Designing a minibinder against a bacterial SUI1-related protein

The surface this binder covers is made mostly of beta strands, with a helix and loops alongside. Positively charged lysines and arginines lie among exposed nonpolar side chains and backbone groups available for hydrogen bonding. It belongs to a bacterial protein related to translation initiation factor SUI1.

Target sequence: MSKIVYSTDPALQKRCPRCKELEVSCTCAKAARVVEPPTVAKLRLEKSGRGGKTVTVIFDLPNDPAWLAELAGKLKKGCGVGGSAGEGRVEIQGDQREKLRELLPKLGFKTVKG

Starting binder sequence: NNYKEEMYRMAAMIYLSLMRIKKYLKENGLLSEDIMIELDNAMSDVLMDFEDEEIEEIMRLVEEQ

A model of the two together, with the target as the first chain:
């Protein structure tokens, strides 16, 4: 046995992959996120897949998974439909442009294009 | 400047033409969902790269027609 163990408590040994602090001491959740929120929301309509249901896409967003997921959650709840987030986009089922033009300004967007 | 005013006028004419095409198709029962998506996206694309103040001017020109 040649390995030195600094602590047997797994929570004390885990480190946040971002800040490298121990998870019990991590302040990333309390710190402001580095992502600068956009002030312009851009909307398009697309057909999803071959059999093609209409979706409303908000695009050119910061490609931060946590930020996108939080935005998508608020939009899905506000529109009452399903959706997804990823790769700098949020997708909302159906043509939700009228609802999104009302909702997005309340979430901090100055301008909604589309 | 004359060059920017010409750009705004051209954007307004394109936007207005798309809007009139969409209205005509809708009034005649020819506006399928696929056509509506293409026209709405095209109208948005005309404006997408202009600043907010420029869009206000372009839309003022559209309304003059």
């Amino acid at each position: 046995m040649s390995k030195i163990v600094y602590s047997t408590d797994p929570a004390l040994q885990k480190r946040c992959p971002r800040c490298k602090e121990l998870e019990v001491s991590c302040t990333c959740a309390k710190a402001a996120r580095v992502v600068e929120p956009p002030t312009v929301a851009k909307l398009r309509l697309e057909k999803s897949g071959r059999g093609g249901k209409t979706v409303t896409v908000i695009f050119d967003l910061p490609n931060d998974p946590a930020w996108l997921a939080e935005l998508a959650g608020k939009l899905k709840k506000g529109c009452g439909v399903g959706g997804s987030a990823g790769e700098g986009r949020v997708e909302i089922q159906g043509d939700q442009r009228e609802k999104l033009r009302e909702l997005l300004p309340k979430l901090g967007f100055k301008t909604v294009k589309g | 400047n004359n060059y920017k005013e010409e750009m705004y006028r051209m954007a307004a004419m394109i936007y207005l033409s798309l809007m009139r095409i969409k209205k005509y198709l809708k009034e005649n029962g020819l506006l399928s969902e696929d056509i509506m998506i293409e026209l709405d996206n095209a109208m948005s694309d005309v404006l997408m790269d202009f600043e907010d103040e420029e869009i206000e001017e372009i839309m003022r020109l559209v309304e003059e027609q």

Every structure and binding effect described here is computed, not measured.

The 65-residue binder meets the target with its second helix, the following loop and the start of its third helix. Each candidate carries edits to the incumbent, the best binder so far, and is compared with it.

What happens on changing glutamate 33 to arginine, in the binder's second helix?

Prediction: The modelled interaction gets weaker. Glu33 packs against target Lys47, forms a salt bridge with it and hydrogen-bonds to target Thr54. Arginine trades these for a hydrogen bond to the backbone of target Gly52, and its positive charge probably suits the nearby lysine poorly.

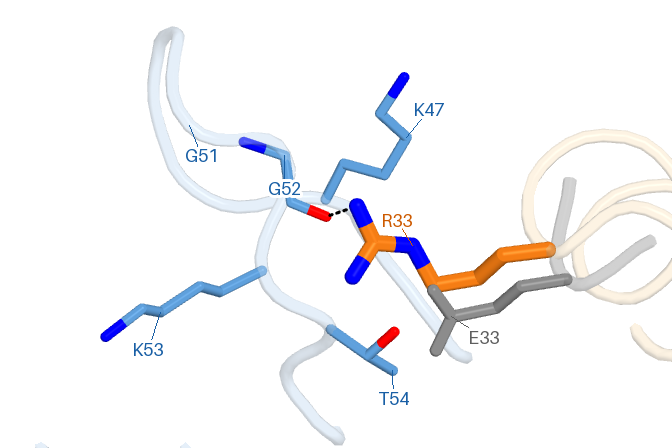
Glutamate 33 to arginine, with the old side chain gray, the new one orange, and target residues including Lys47, Gly52 and Thr54 blue. Dashes in these pictures mark polar contacts in a single prediction; the description keeps to bonds found in a majority of the models.

How does aspartate 40 to glutamate, further along that helix, fare?

Prediction: The edit is predicted to be damaging. The salt bridge to target Arg97 survives, but the packing against it goes, suggesting that length matters here as well as charge.

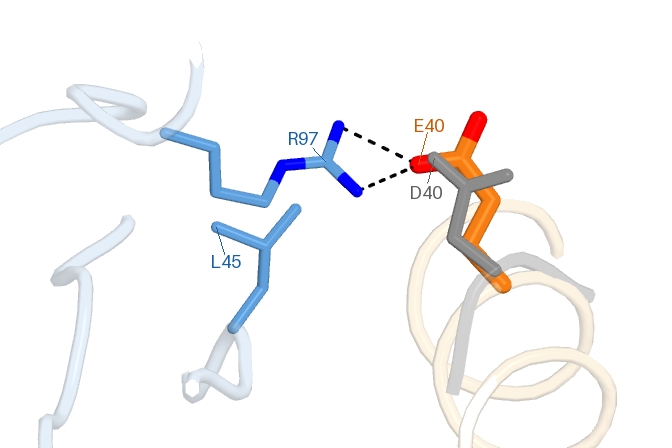
Aspartate 40 to glutamate, beside target Leu45 and Arg97.

What about combining aspartate 40 to asparagine, serine 44 to threonine and phenylalanine 50 to threonine?

Prediction: The combination is expected to be severely damaging, and no reliable bound arrangement emerges. In the incumbent, Ser44 grazes target Gly114, and Phe50 in the loop makes a backbone hydrogen bond to target Lys113. Removing the charge facing target Arg97 may contribute, but the edits cannot be separated.

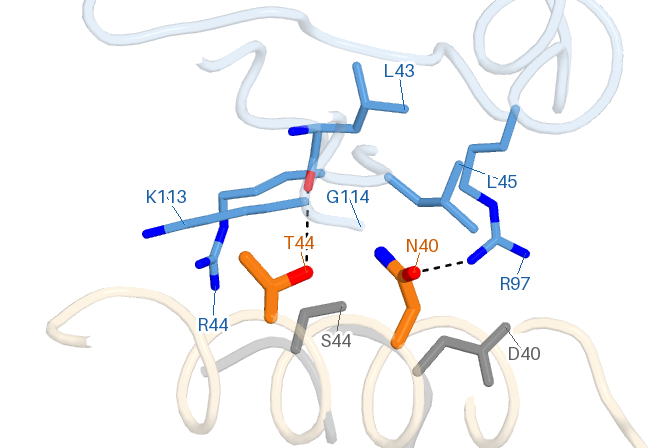
Aspartate 40 to asparagine and serine 44 to threonine, near target Arg97, Lys113 and Gly114.

What follows from asparagine 28 to lysine, methionine 48 to glutamate and arginine 60 to lysine?

Prediction: The modelled interaction gets far weaker, leaving the binder's placement uncertain. Binder Asn28 and Arg60, in the first and third helices, have no lasting target contact. Met48 in the loop nestles against target Lys42, Phe59 and Lys113, so a charge among that ring and those hydrocarbon stems is a plausible, unproven cause.

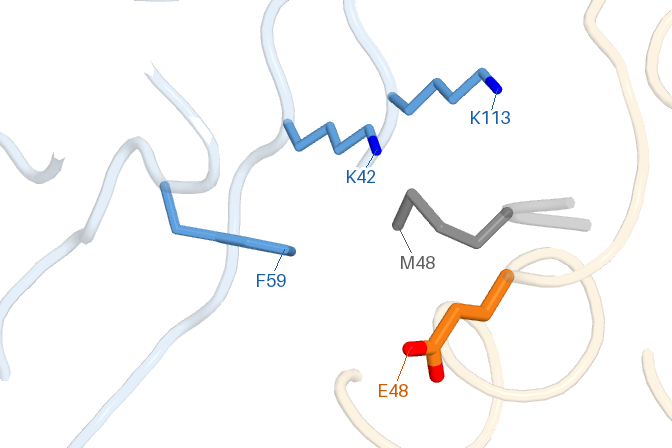
Methionine 48 to glutamate, with target Lys42, Phe59 and Lys113.

What does asparagine 41 to glycine do in the second helix?

Prediction: It is predicted to be highly damaging, with no convincing docked structure. Asn41 rests against target Arg44 and hydrogen-bonds to the backbone of target Leu45. Glycine has no side chain for either job and may also loosen the helix.

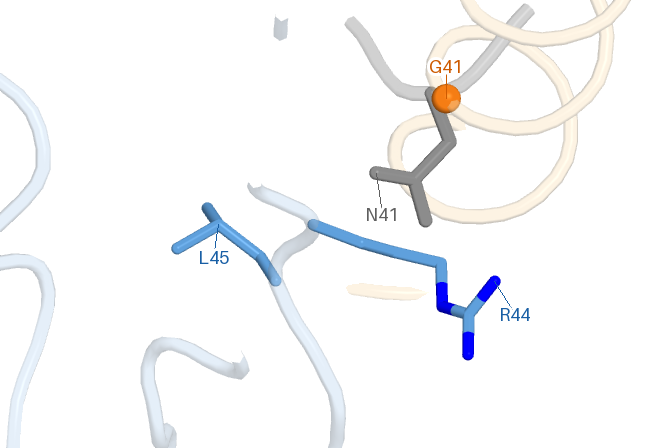
Asparagine 41 to glycine, beside target Arg44 and Leu45.

How does a candidate with glutamate 33 to glutamine, isoleucine 37 to leucine and leucine 47 to phenylalanine compare?

Prediction: Its modelled interaction is much weaker, and its position is unresolved. The edits neutralize a partner of target Lys47, reshape the side chain lying against target Leu45 and Lys47, and enlarge one that only brushes target Lys113. Any of them could contribute.

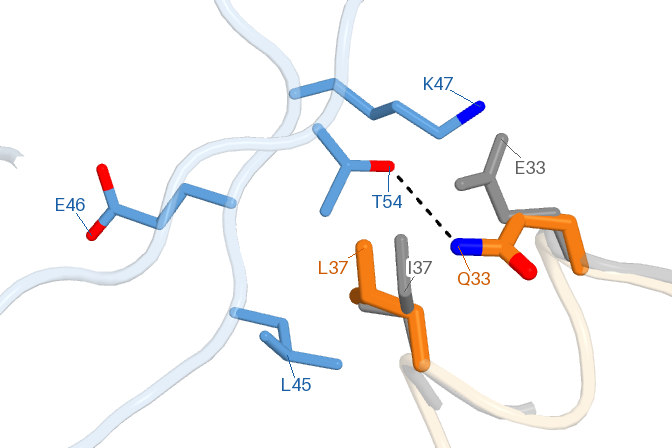
Isoleucine 37 to leucine and glutamate 33 to glutamine, with target Leu45, Lys47 and Thr54.

What is the effect of methionine 36 to phenylalanine, also in the second helix?

Prediction: This edit is expected to be damaging. Either side chain packs against target Leu45, but binder Asp40 now loses its packing with target Arg97. The rigid ring may disturb a fit that flexible methionine allows.

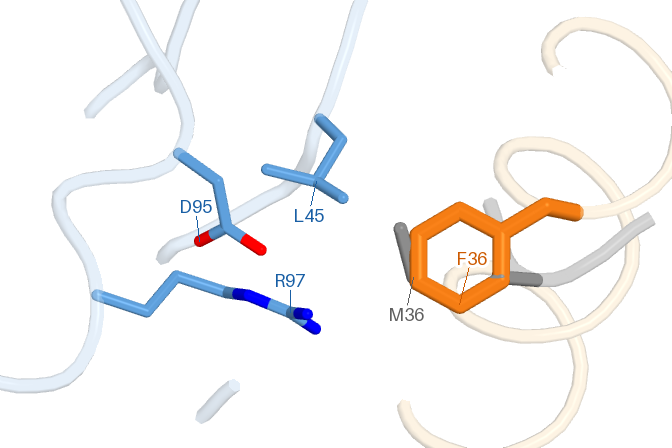
Methionine 36 to phenylalanine, near target Leu45, Asp95 and Arg97.

What comes of aspartate 45 to valine, methionine 48 to histidine and isoleucine 55 to lysine together?

Prediction: The modelled interaction weakens sharply, and no dependable complex results. Valine cannot keep the salt bridge from binder Asp45 to target Arg44, histidine makes position 48 more polar, and lysine brings positive charge where Ile55 skims target Lys113. Their separate effects are unknown.

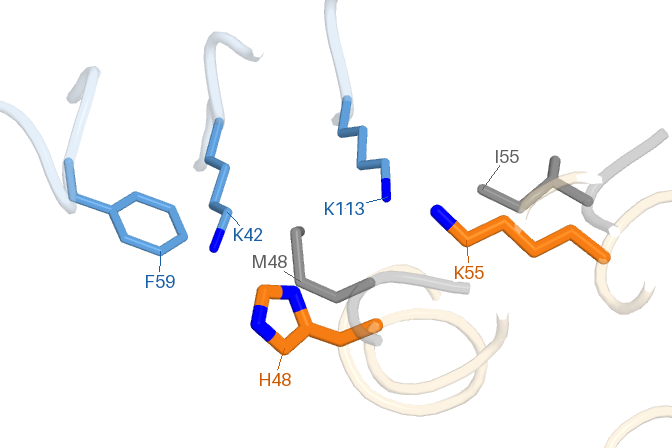
Methionine 48 to histidine and isoleucine 55 to lysine, with target Lys42, Phe59 and Lys113.

And asparagine 41 to glutamine, serine 44 to glutamine and methionine 48 to aspartate?

Prediction: These are predicted to be very damaging, with the binding geometry left in doubt. The amide reaching the target's Leu45 backbone lengthens, position 44 grows beside target Gly114, and a short acid replaces the nonpolar side chain against target Phe59. Each could spoil the fit.

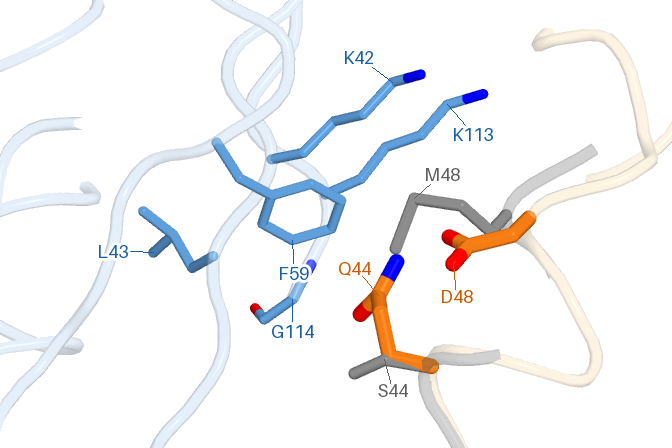
Methionine 48 to aspartate and serine 44 to glutamine, overlaid on the incumbent's pose near target Lys42, Phe59, Lys113 and Gly114.

How does methionine 36 to glutamate turn out?

Prediction: A far weaker modelled interaction results, without a trustworthy placement. Methionine offers target Leu45 a nonpolar surface, which a carboxylate presumably cannot replace.

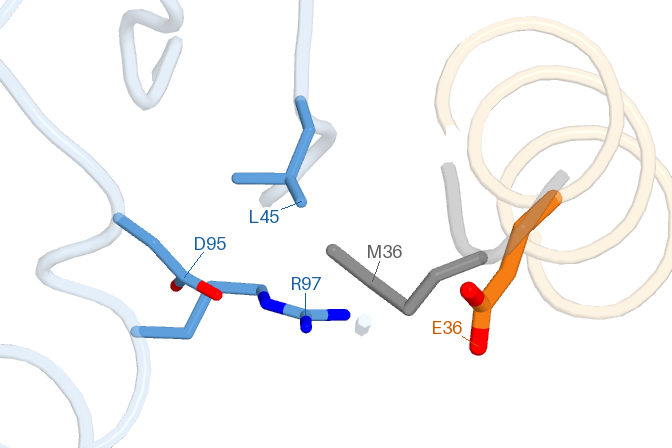
Methionine 36 to glutamate, near target Leu45, Asp95 and Arg97.

What about aspartate 34 to tryptophan, early in the second helix?

Prediction: The edit is computed to be damaging. A salt bridge with target Lys47 gives way to packing against that lysine, which apparently does not repay the lost charge pairing.

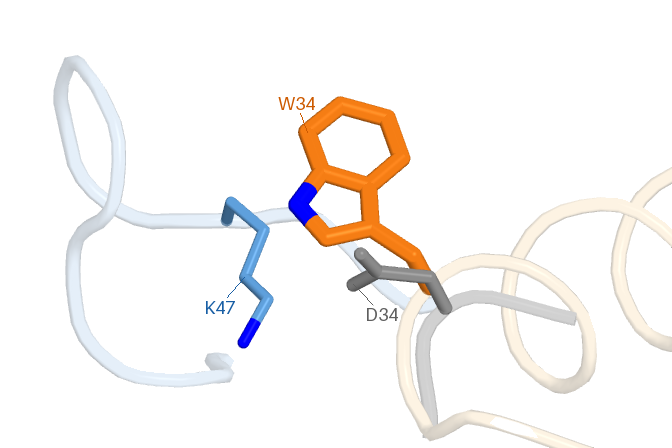
Aspartate 34 to tryptophan, beside target Lys47.

What does aspartate 52 to glutamate do in the third helix?

Prediction: It is predicted to be advantageous, and this candidate becomes the incumbent. Glu52 keeps the hydrogen bond to target Thr111 but lacks aspartate's packing against it. The contacts do not explain the gain.

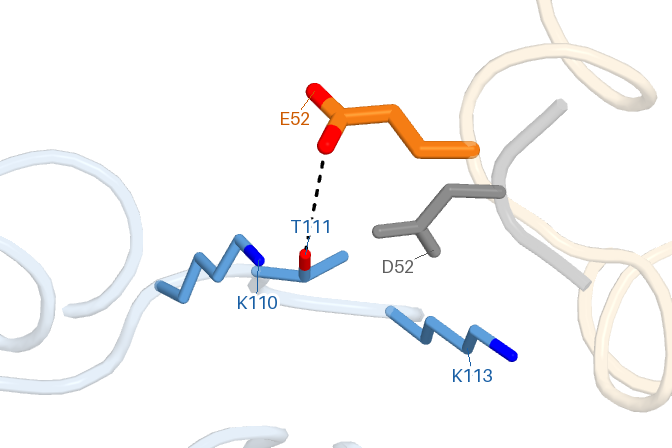
Aspartate 52 to glutamate, with target Lys110, Thr111 and Lys113.

How does aspartate 45 to glutamine, in the second helix, compare?

Prediction: The edit is predicted to be tolerated, leaving things about level, and is not kept. The salt bridge to target Arg44 disappears and glutamine finds no steady partner, so that bridge seems to contribute little.

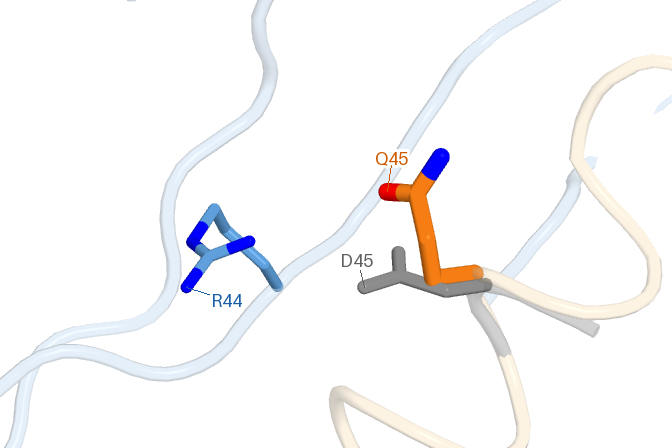
Aspartate 45 to glutamine, beside target Arg44.

What happens with leucine 47 to tyrosine, methionine 48 to leucine and aspartate 49 to glutamate, where helix meets loop?

Prediction: The modelled interaction gets stronger, and all three edits carry forward. Where Leu47 only brushes target Lys113, Tyr47 packs against it and hydrogen-bonds to the backbone of target Gly114. Leu48, still nonpolar, preserves methionine's contacts. Position 49, previously unengaged, gains a salt bridge to target Lys42, though near the like charge of target Asp60. Binder Ile55 also settles against target Lys113. No single edit can take the credit.

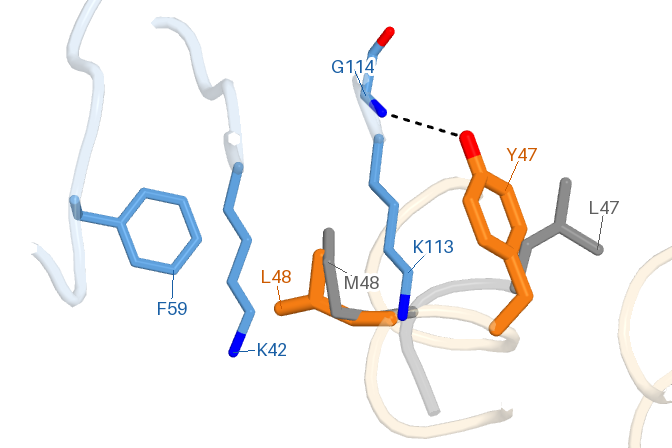
Methionine 48 to leucine and leucine 47 to tyrosine, with target Lys42, Phe59, Lys113 and Gly114.

What follows from asparagine 41 to methionine?

Prediction: This is expected to be severely damaging, and the binder cannot be placed with confidence. Methionine might still lie against target Arg44, but it lacks the amide that bonds to the target's Leu45 backbone. Together with the glycine result, this suggests that the hydrogen bond matters.

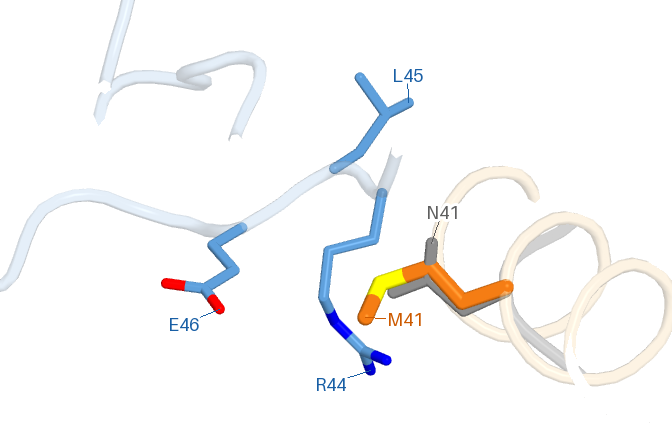
Asparagine 41 to methionine, overlaid on the incumbent's pose beside target Arg44, Leu45 and Glu46.

How does serine 44 to threonine fare alone?

Prediction: The edit is predicted to be advantageous and is kept. Serine lightly touches target Leu43 and Gly114, whereas threonine packs against Gly114, probably helped by its extra methyl group. The gain comes despite binder Glu49 losing its salt bridge to target Lys42. It hints that the earlier candidate containing Thr44 suffered from its other edits, though the surrounding binder differs.

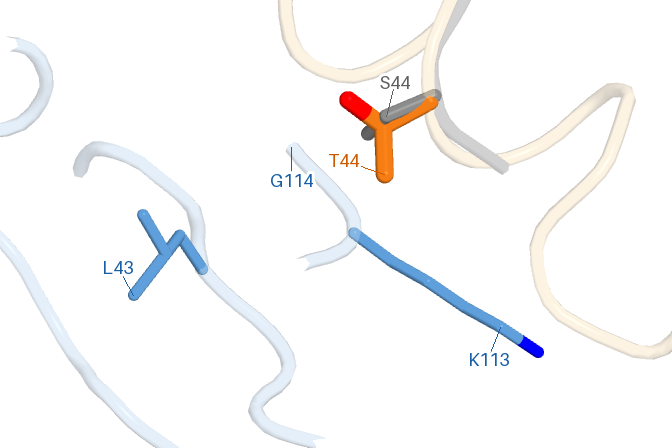
Serine 44 to threonine, with target Leu43, Lys113 and Gly114.

This candidate is the best overall, with a far stronger modelled interaction than the starting binder. It carries serine 44 to threonine, leucine 47 to tyrosine, methionine 48 to leucine, aspartate 49 to glutamate and aspartate 52 to glutamate. Its interface is confidently predicted, and Glu52 now packs against target Thr111 as well as bonding to it.

Final binder sequence: NNYKEEMYRMAAMIYLSLMRIKKYLKENGLLSEDIMIELDNAMTDVYLEFEEEEIEEIMRLVEEQ

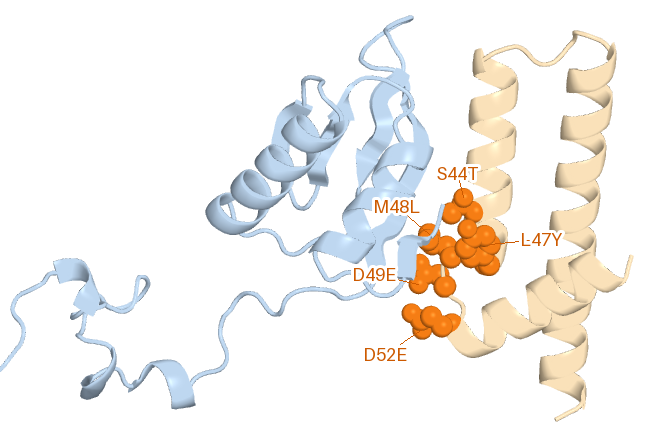
The final complex, with the target pale blue, the binder pale orange and side chains that differ from the start as orange spheres.

Along the binder's second helix, the predictions favor acids at 33 and 34 facing target Lys47, and the short Asp40 facing target Arg97. Nonpolar Met36 and Ile37 cover target Leu45, while Asn41 bonds to its backbone. Toward the target's C terminus, they favor binder Thr44 against Gly114, binder Glu52 against Thr111 and, tested only as a group, Tyr47, Leu48 and Glu49, with the leucine lying against target Lys42, Phe59 and Lys113. The binder's loop backbone also bonds to that Lys113, while the charge at binder position 45 appears dispensable.

The predictions argue against reversing the binder's charge at 33, trading it for bulk at 34, putting a ring or an acid at 36, lengthening Asp40 or replacing Asn41. Polar or charged side chains at 48 also look unfavorable, although they appear only alongside other edits.